# Fitting a nanobody to a helical patch of greasy and charged residues

The target is an ANTAR domain-containing protein from Candidatus Scatomorpha. ANTAR domains are small helical modules, best known from bacterial regulators that bind RNA. The surface targeted here is awkward: its helices present oily side chains, tyrosine rings and charges of both signs, all close together. A binder has to bury the oily parts without stranding a charge, and answer the charges without giving up buried surface.

The binder is a nanobody, a single antibody domain that reaches its target mainly through three loops (CDR1, CDR2 and CDR3). Structures and binding changes alike come from a structure prediction model and how it rates the interface; nothing here was measured in a lab. Residues are numbered sequentially along each chain as shown, not by an antibody scheme.

Target sequence: MLVEEIRLVNRAKLILIKMRGMSEGEAHRFIVRSAMDRCVRKRAVAQEIIDYHEKYEEKRGSTRNAEGNSHRP

Starting binder: QVKLEESGGGLVQAGGSLRLSCAASGSVSSILSLGWFRQAPGKEREFVADILWNLGITYYADSVKGRFTIYRDNYKNTVYLQMNSLKPEDTAVYYCNAYVKVINRDYWGQGTQVTVSS

The predicted pose of the binder on its target:
Amino acid sequence: MLVEEIRLVNRAKLILIKMRGMSEGEAHRFIVRSAMDRCVRKRAVAQEIIDYHEKYEEKRGSTRNAEGNSHRP
Amino acid sequence: QVKLEESGGGLVQAGGSLRLSCAASGSVSSILSLGWFRQAPGKEREFVADILWNLGITYYADSVKGRFTIYRDNYKNTVYLQMNSLKPEDTAVYYCNAYVKVINRDYWGQGTQVTVSS
Repeated sequence: MLVEEIRLVNRAKLILIKMRGMSEGEAHRFIVRSAMDRCVRKRAVAQEIIDYHEKYEEKRGSTRNAEGNSHRP
Repeated sequence: QVKLEESGGGLVQAGGSLRLSCAASGSVSSILSLGWFRQAPGKEREFVADILWNLGITYYADSVKGRFTIYRDNYKNTVYLQMNSLKPEDTAVYYCNAYVKVINRDYWGQGTQVTVSS
């Protein structure tokens, strides 16, 4: 659905801007080019970026060992 | 399932270089990211670097930026960590890690020792 794709792409662009120092235009072109090169939809690229960022924040915010355990209230 | 095999660890003098390798096998098409953590004696395991498998985006811990480079060989399902300008504080067991989003699961290698002598 086009509206959902726009939302995912915009969220992924914000991640690229914050984490990679890209401009908005660079982030947009990265997503478009990546989708084209892999013959996938832009939403798939955006979702991968979002999923990775969420996991990276978990990795960066947690120095937990290989036990895989985290403190959850 | 994903199986990870690390290699390339060893003893090196400060200022030296090593290249670690991690070969992934099994359900490799499901990997979201592959990378490296390390654990020094008396410390918690810490993130070093990883690469977003399909997109090539990389992240580094601040302590290794500019000295370490992570990259992949798409044709071998292998990720490399080039470690340059090594310091004694880089001494640790380095673990390869793969994250599979669809089942929210991390896979780990057995680790490879890197020892940097002064």

Each mutant below is built on the best design so far. Before reading its outcome, try to guess it from the chemistry.

## The first loop, facing Tyr52

The first edit is S33I, in CDR1. Ser33 is small and polar, and it rests against the target's Tyr52. With S33I, binding is predicted to improve over the starting design. Ile33 still lies against Tyr52 and now reaches the target's Lys55 too. A likely reason is that a larger, oily side chain buries more surface here than serine can. The edit is carried forward.

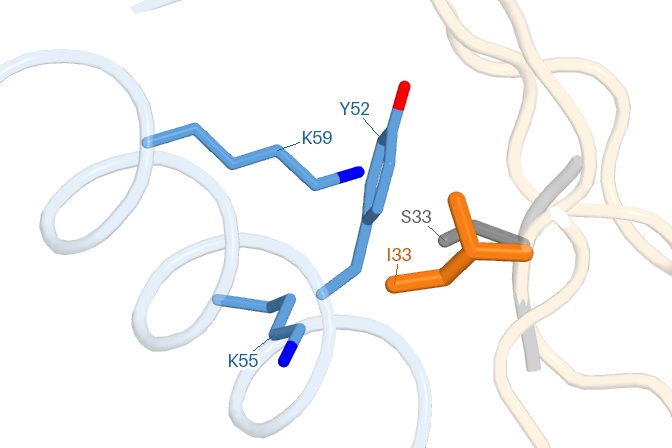
S33I in close-up, with the old side chain in gray, the new one in orange and the target's Tyr52, Lys55 and Lys59 in blue. In every panel, a dashed line is a polar contact in that particular model; the text follows the consensus of the predictions, so the two can differ.

## The far end of the second loop

The next mutant is I57L + Y59R, in CDR2. Ile57 touches the target's Arg20, Phe30, Ile49 and Tyr52, and its backbone hydrogen-bonds to Tyr52. Tyr59 touches the target's Met19, Tyr52 and Tyr56, hydrogen-bonds to His53, and also has a backbone hydrogen bond to Tyr52. Affinity after I57L + Y59R is predicted to stand above that of the best design so far. Leu57 swaps Ile49 for Leu16 and keeps its other contacts. Arg59 gives up Met19 and His53, but its side chain gains hydrogen bonds to Tyr52, despite sitting near the like-charged Lys59 of the target. Those new bonds may help, though the two edits can't be credited separately. Both are kept.

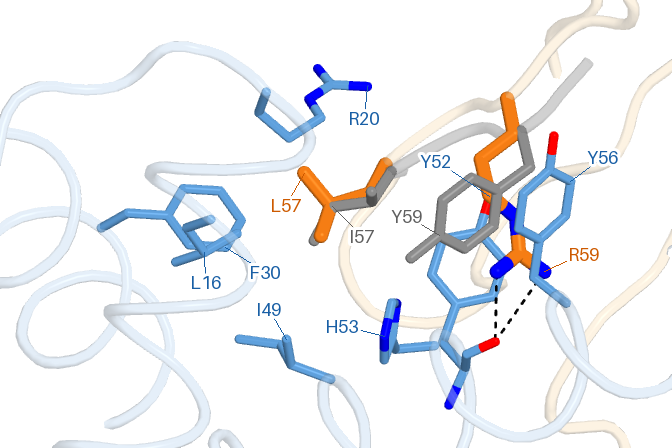
I57L and Y59R beside the target's Leu16, Arg20, Phe30, Ile49, Tyr52, His53 and Tyr56.

## Where the first and second loops meet

A double change is now made to the binder: L32F + L52A. Leu32, in CDR1, touches the target's Glu48 and Asp51; Leu52, in CDR2, touches Ile49 and Tyr52. The predicted outcome for binding is no change. Phe32 adds contact with Tyr52, while the smaller Ala52 loses Ile49. Nearby, the binder's Asn54 loses its hydrogen bond to Glu48. The bulk gained at one position may offset the bulk lost at the other. The best design so far stays as it was.

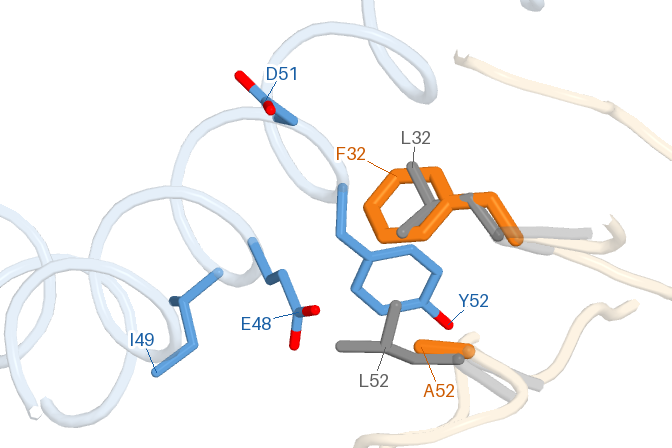
L32F and L52A near the target's Glu48, Ile49, Asp51 and Tyr52.

L52I tests the second of these positions alone, replacing the same Leu52 and its contacts with Ile49 and Tyr52. Introducing L52I into the binder is predicted to decrease its affinity for the target. Ile52 touches Glu48 instead of Ile49, and two neighbors suffer: Asp50 loses its backbone hydrogen bond to Tyr52, and Leu57 loses its contact with that same tyrosine. Leucine and isoleucine are equally oily but differently shaped, so the cost may lie in those disturbed neighbors. The edit is dropped.

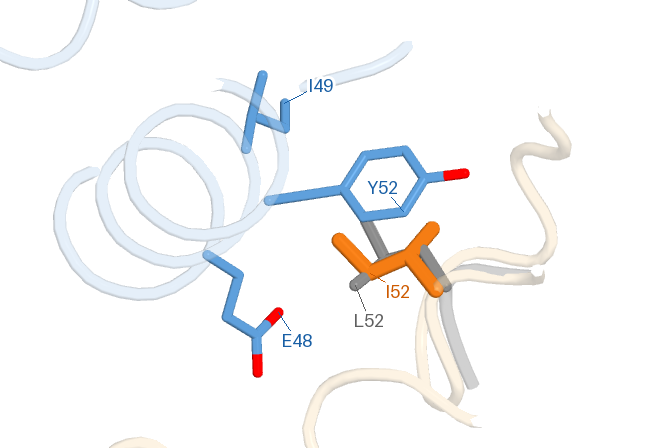
L52I near the target's Glu48, Ile49 and Tyr52.

## The oily contact at position 55

The next mutant is L32K + L55K. Leu32 touches the target's Glu48 and Asp51, while Leu55, in CDR2, sits among Phe30, Arg38, Val45 and Ile49. With L32K + L55K, binding is predicted to deteriorate sharply versus the best design so far. The model finds no dependable placement for either lysine, so there are no new contacts to interpret. A charged side chain is a poor match for the oily surroundings of position 55, which may be part of the problem, but the pair does not show which edit matters more. Neither is kept.

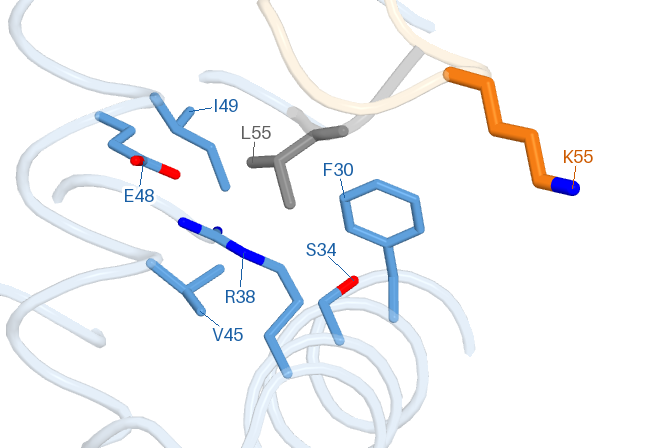
L55K laid onto the earlier design's pose, near the target's Phe30, Ser34, Arg38, Val45, Glu48 and Ile49.

L55R puts a charge at position 55 alone, in place of the leucine that touches Phe30, Arg38, Val45 and Ile49. Affinity after L55R is predicted to stand far below that of the best design so far. Arg55 keeps contact only with Arg38, which carries the same positive charge. Losing the oily contacts while facing a like charge is a plausible cause. The design reverts to Leu55.

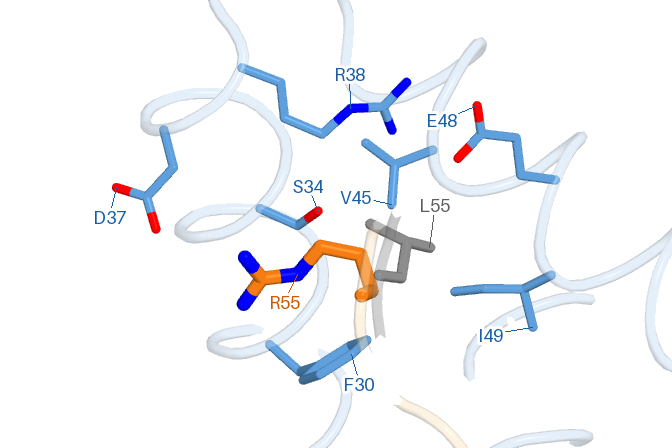
L55R near the target's Phe30, Ser34, Asp37, Arg38, Val45, Glu48 and Ile49.

Another double change follows: L55W + L57K. It replaces the same Leu55, and also Leu57, which touches the target's Leu16, Arg20, Phe30 and Tyr52. The predicted outcome for binding is a large decline. The binder moves to a different pose, where Trp55 touches Met22, Glu26, Arg29, Phe30 and Arg33 and hydrogen-bonds to Glu26, and Lys57 forms a salt bridge with Glu26. These contacts look respectable, so they don't explain the result by themselves; the bulk of tryptophan and the charge of lysine may simply not suit the original site. Both edits are discarded.

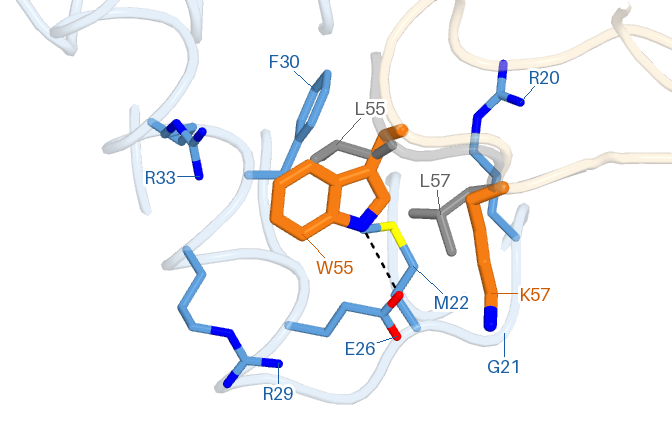
L55W and L57K in the new pose, with the old binder laid onto it, near the target's Arg20, Gly21, Met22, Glu26, Arg29, Phe30 and Arg33.

## Around Tyr52 and out to the third loop

The next mutant, L52N + R59Y, makes one position polar and returns another to its starting residue. Leu52 touches the target's Ile49 and Tyr52; Arg59 hydrogen-bonds to Tyr52 and touches Tyr52 and Tyr56. Introducing L52N + R59Y into the binder is predicted to leave its affinity for the target unchanged. Asn52 keeps only Tyr52. Tyr59 regains Met19 and His53, including a hydrogen bond to His53. Those gains may balance the lost oily contact, though the pair can't prove it. Neither edit is adopted.

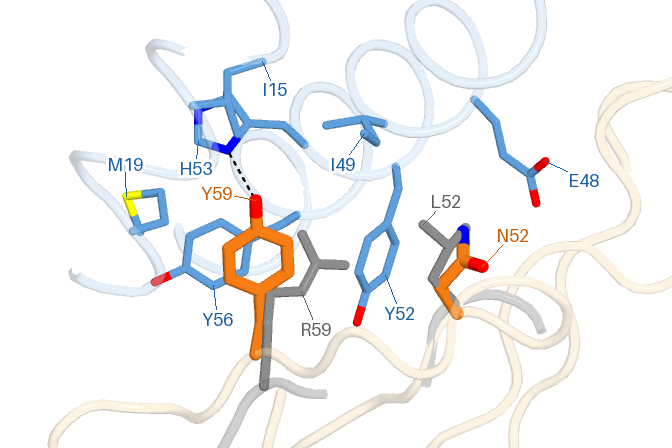
L52N and R59Y near the target's Ile15, Met19, Glu48, Ile49, Tyr52, His53 and Tyr56.

D106N removes a charge from CDR3, where Asp106 forms a salt bridge with the target's Lys55. With D106N, binding is predicted to hold steady versus the best design so far. Asn106 has only marginal contact with Lys55, as expected of a neutral side chain that cannot form a salt bridge. This charge pair may contribute little in the model. Asp106 remains.

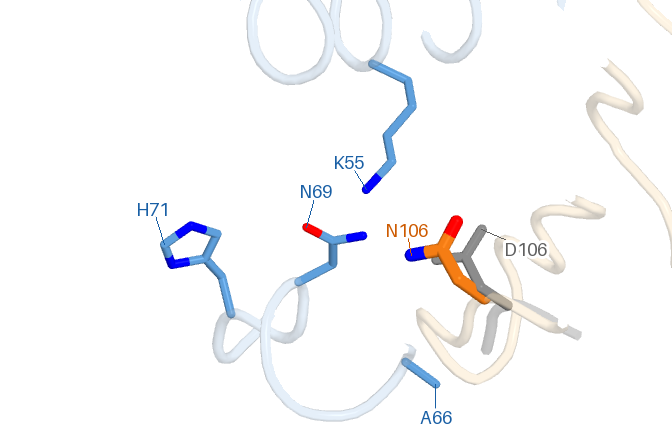
D106N near the target's Lys55, Ala66, Asn69 and His71.

The next mutant combines three CDR2 edits: D50N + L55I + R59Y. Asp50 forms a salt bridge with the target's Lys59 and hydrogen-bonds to Tyr52; Leu55 and Arg59 have the contacts already described. Affinity after D50N + L55I + R59Y is predicted to stand far below that of the best design so far. Asn50 keeps its bonds to Tyr52 but has no salt bridge. Ile55 loses Arg38 and Ile49 while touching Glu48, and Tyr59 again reaches Met19 and His53. The missing charge pair with Lys59 is a reasonable suspect, but L55I may share the blame. All three edits are set aside.

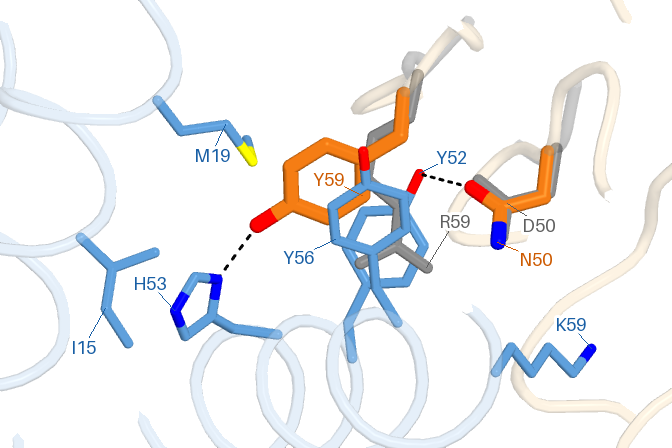
D50N and R59Y near the target's Ile15, Met19, Tyr52, His53, Tyr56 and Lys59.

## Positions 32, 50 and 59 together

A single change is made in CDR1: L32Y, replacing the leucine that touches the target's Glu48 and Asp51. The predicted outcome for binding is a decline. Tyr32 gains hydrogen bonds to the backbone of Glu48 and Tyr52 but loses Asp51. Nearby, the binder's Asn54 loses both its contact with Arg38 and its hydrogen bond to Glu48. The new bonds may not repay that disturbance. Leu32 stays for now.

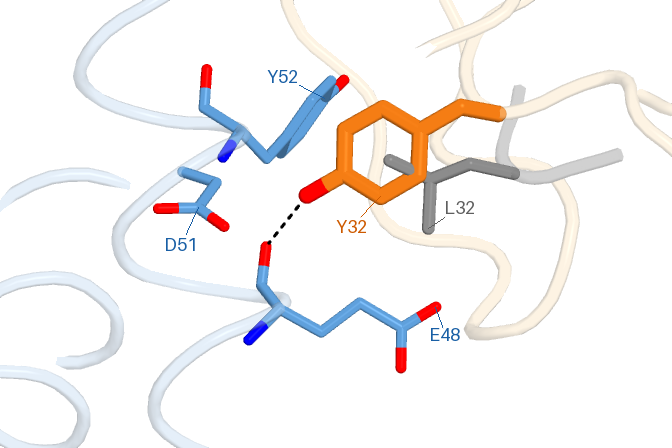
L32Y near the target's Glu48, Asp51 and Tyr52.

D50W + R59W + N104D brings in two large aromatic side chains and a new charge. Asp50 and Arg59 have the contacts given above, while Asn104, in CDR3, has no steady contact with the target. Introducing D50W + R59W + N104D into the binder is predicted to decrease its affinity for the target by a large margin. Trp50 touches Tyr52, Lys55, Tyr56 and Lys59; Trp59 touches Met19, Arg20 and Tyr52; Asp104 still touches nothing steadily. Tryptophan cannot replace the negative charge that paired with Lys59, which may be one cause among several. None of the edits is kept.

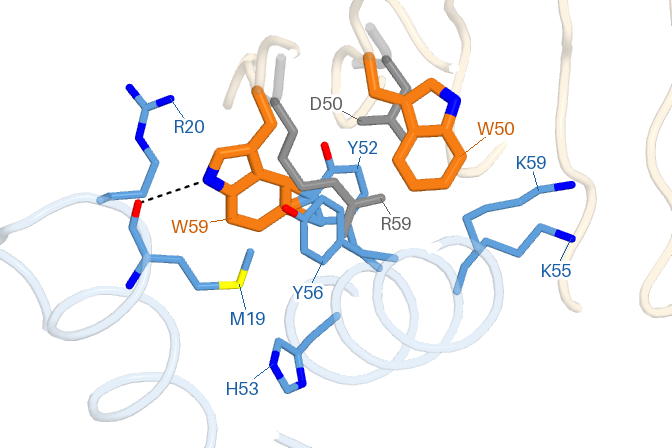
D50W and R59W near the target's Met19, Arg20, Tyr52, His53, Lys55, Tyr56 and Lys59.

The next mutant is L32M + R59Y + R105K. Leu32 touches the target's Glu48 and Asp51, Arg59 bonds to Tyr52, and Arg105, in CDR3, has no steady target contact. With L32M + R59Y + R105K, binding is predicted to improve over the best design so far. Met32 keeps its predecessor's contacts and adds Tyr52. Tyr59 reaches Met19, Tyr52, His53 and Tyr56, with its hydrogen bond to His53 restored. Lys105 still has no steady contact. The extra contacts of Met32 and Tyr59 may explain the gain, but no mutant separates the three edits. All are carried forward.

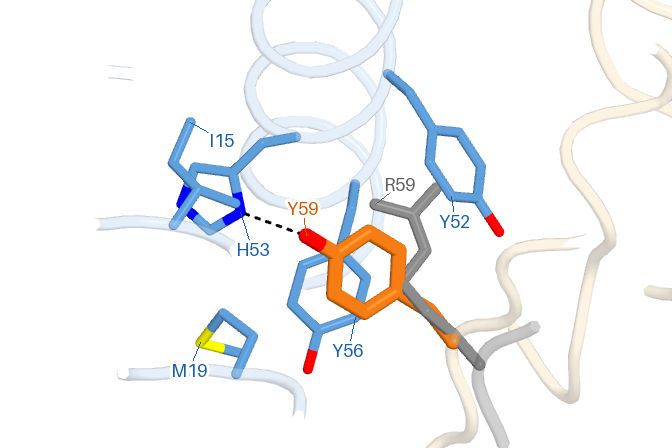
The R59Y part of this mutant, near the target's Ile15, Met19, Tyr52, His53 and Tyr56.

D50E + L52D lengthens one acid and adds another. Asp50 pairs with the target's Lys59 and hydrogen-bonds to Tyr52; Leu52 now touches Glu48 and Tyr52. Affinity after D50E + L52D is predicted to stand far below that of the best design so far. Glu50 keeps the salt bridge but loses its side chain's hydrogen bond to Tyr52. Asp52 sits close to Glu48, and repulsion between these like charges is a likely contributor, though the two edits remain entangled. Both are rejected.

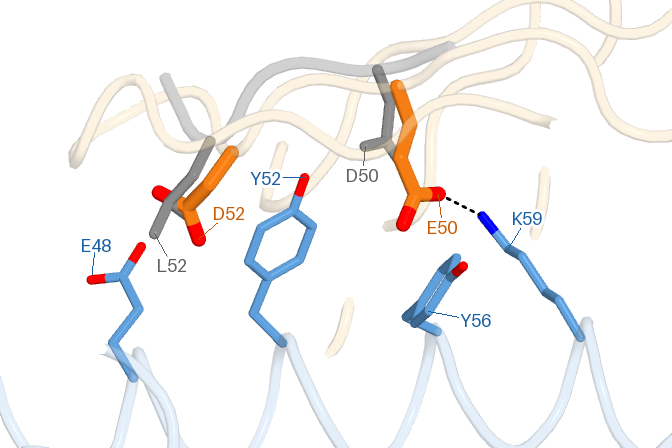
D50E and L52D near the target's Glu48, Tyr52, Tyr56 and Lys59.

## Along the second loop again

A change is made at the loop's far end: T58K. Thr58 hydrogen-bonds to the target's Arg20 through both its backbone and its side chain. The predicted outcome for binding is no change. Lys58 keeps only the backbone bond, so the side chain's bond may be worth little here. Thr58 is retained.

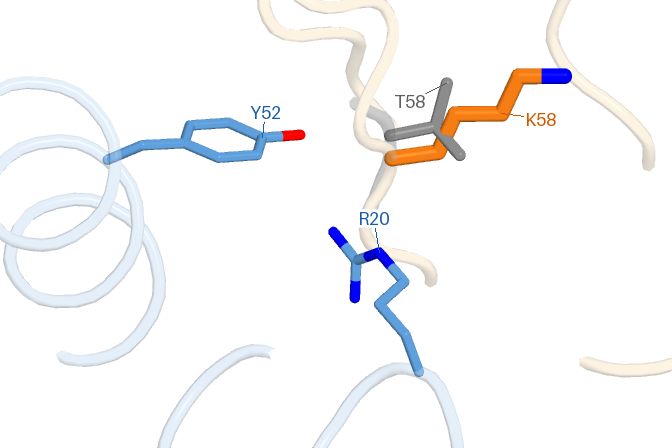
T58K near the target's Arg20 and Tyr52.

D50Y tests position 50 alone, removing the acid that pairs with Lys59 and bonds to Tyr52. Introducing D50Y into the binder is predicted to decrease its affinity for the target. Tyr50 touches more of the target, adding Lys55 and Tyr56, but the salt bridge and the side chain's hydrogen bond to Tyr52 are gone. Extra aromatic contact apparently does not make up for the lost charge. Asp50 stays.

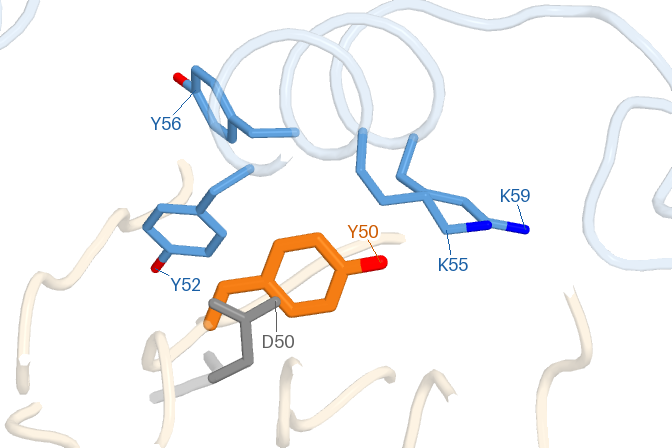
D50Y near the target's Tyr52, Lys55, Tyr56 and Lys59.

L55F keeps position 55 oily but makes it larger. In the current design, Leu55 touches the target's Phe30, Glu48 and Ile49. With L55F, binding is predicted to hold steady versus the best design so far. Phe55 trades Phe30 and Ile49 for Ser34, Arg38 and Val45, while the binder's Asn54 and Asp106 lose their polar links to Glu48 and Lys55. One oily side chain may simply stand in for another. Leu55 is kept.

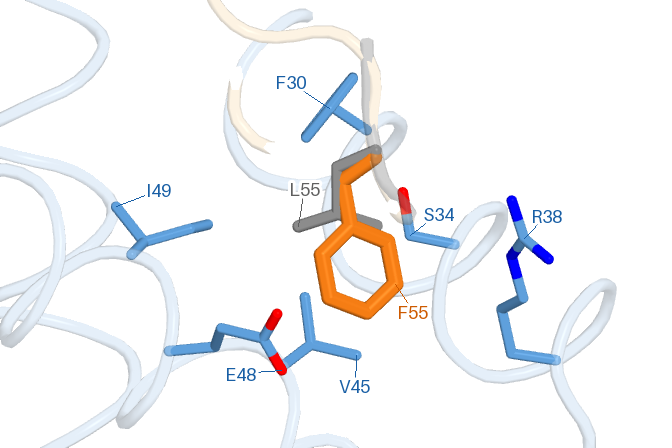
L55F near the target's Phe30, Ser34, Arg38, Val45, Glu48 and Ile49.

Y59K + N97S pairs a CDR2 edit with one in CDR3. Tyr59 touches the target's Met19, Tyr52, His53 and Tyr56 and hydrogen-bonds to His53; Asn97 has only a marginal contact with the target's Lys59. Affinity after Y59K + N97S is predicted to stand below that of the best design so far. The binder's new Lys59 loses His53 entirely, and Ser97 has no steady contact. Losing the aromatic ring and its bond to His53 may matter most, but the pair leaves this open. Neither edit is adopted.

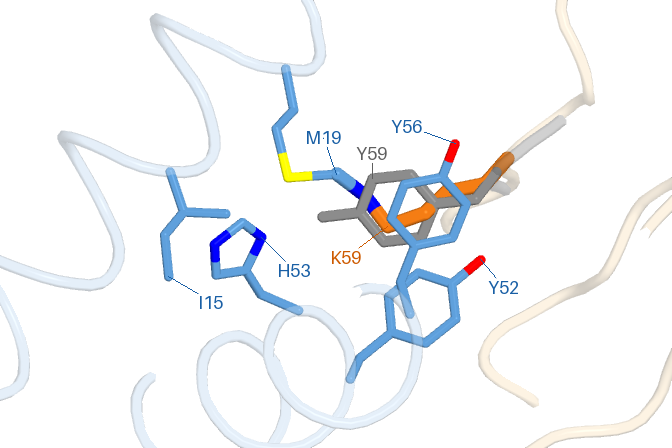
Y59K near the target's Ile15, Met19, Tyr52, His53 and Tyr56.

A further double change is N54E + Y59W. Asn54 touches the target's Arg38 and hydrogen-bonds to Glu48; Tyr59 is as just described. The predicted outcome for binding is a large decline. Glu54 has only faint contact with Arg38 and Glu48. Trp59 adds Ile15 but loses the hydrogen bond to His53. Placing a negative charge near Glu48 may be costly, though Y59W could contribute as well. Both edits are dropped.

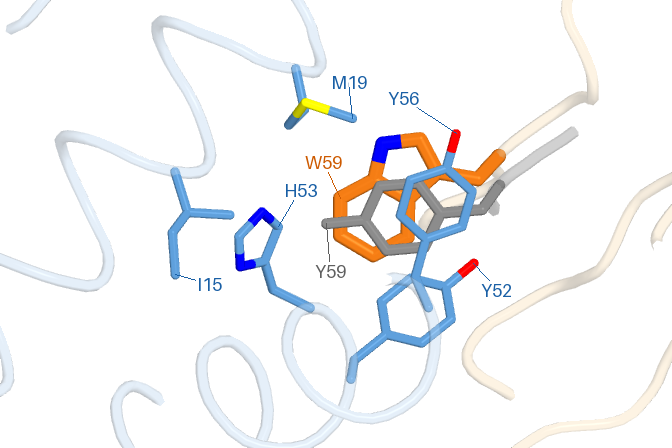
Y59W near the target's Ile15, Met19, Tyr52, His53 and Tyr56.

## The finished design

The best design overall is the one that took in L32M + R59Y + R105K. Relative to the start, it carries L32M, S33I, I57L and R105K, with position 59 back to its original tyrosine. Its predicted affinity is far above that of the starting binder, and the model is confident in its interface.

Final binder: QVKLEESGGGLVQAGGSLRLSCAASGSVSSIMILGWFRQAPGKEREFVADILWNLGLTYYADSVKGRFTIYRDNYKNTVYLQMNSLKPEDTAVYYCNAYVKVINKDYWGQGTQVTVSS

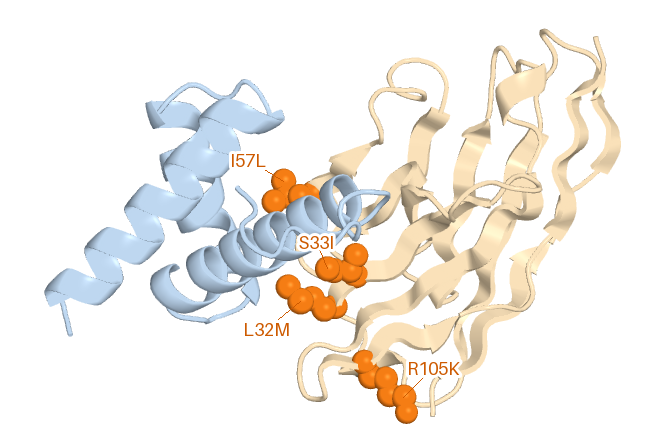
The whole final complex, with the target in pale blue, the binder in pale orange and the side chains that differ from the start as orange spheres.

## What this target wants from a binder

The predictions favor an oily side chain at position 55, facing Phe30 and Ile49 of the target. Leucine and phenylalanine are predicted to do equally well, while arginine alone is very costly. Lysine, tryptophan and isoleucine appear only in poor combinations, so their own effects are less certain.

At position 50, they favor aspartate, which pairs with the target's Lys59 and bonds to Tyr52. Tyrosine alone is worse, and every combination that replaces this aspartate fares much worse.

Around Tyr52, isoleucine at position 33 is the clearest single gain. Methionine at 32 and leucine at 57 belong to improved combinations, so their credit is shared. Tyrosine alone at 32 is unfavorable. Tyrosine suits position 59 and arginine can serve there, while lysine and tryptophan appear only in losing mutants.

Position 52 is harder to read: alanine and asparagine are tolerated in combinations, yet isoleucine alone is worse. An acid there, or at 54, is best avoided near the target's Glu48, though both were tried only alongside other edits. Positions 58 and 106 look more forgiving, since losing a polar link at either leaves predicted binding unchanged.

The broad lesson is to match oily with oily, keep the acid that answers Lys59, and not assume that a bigger side chain or an extra contact means stronger predicted binding.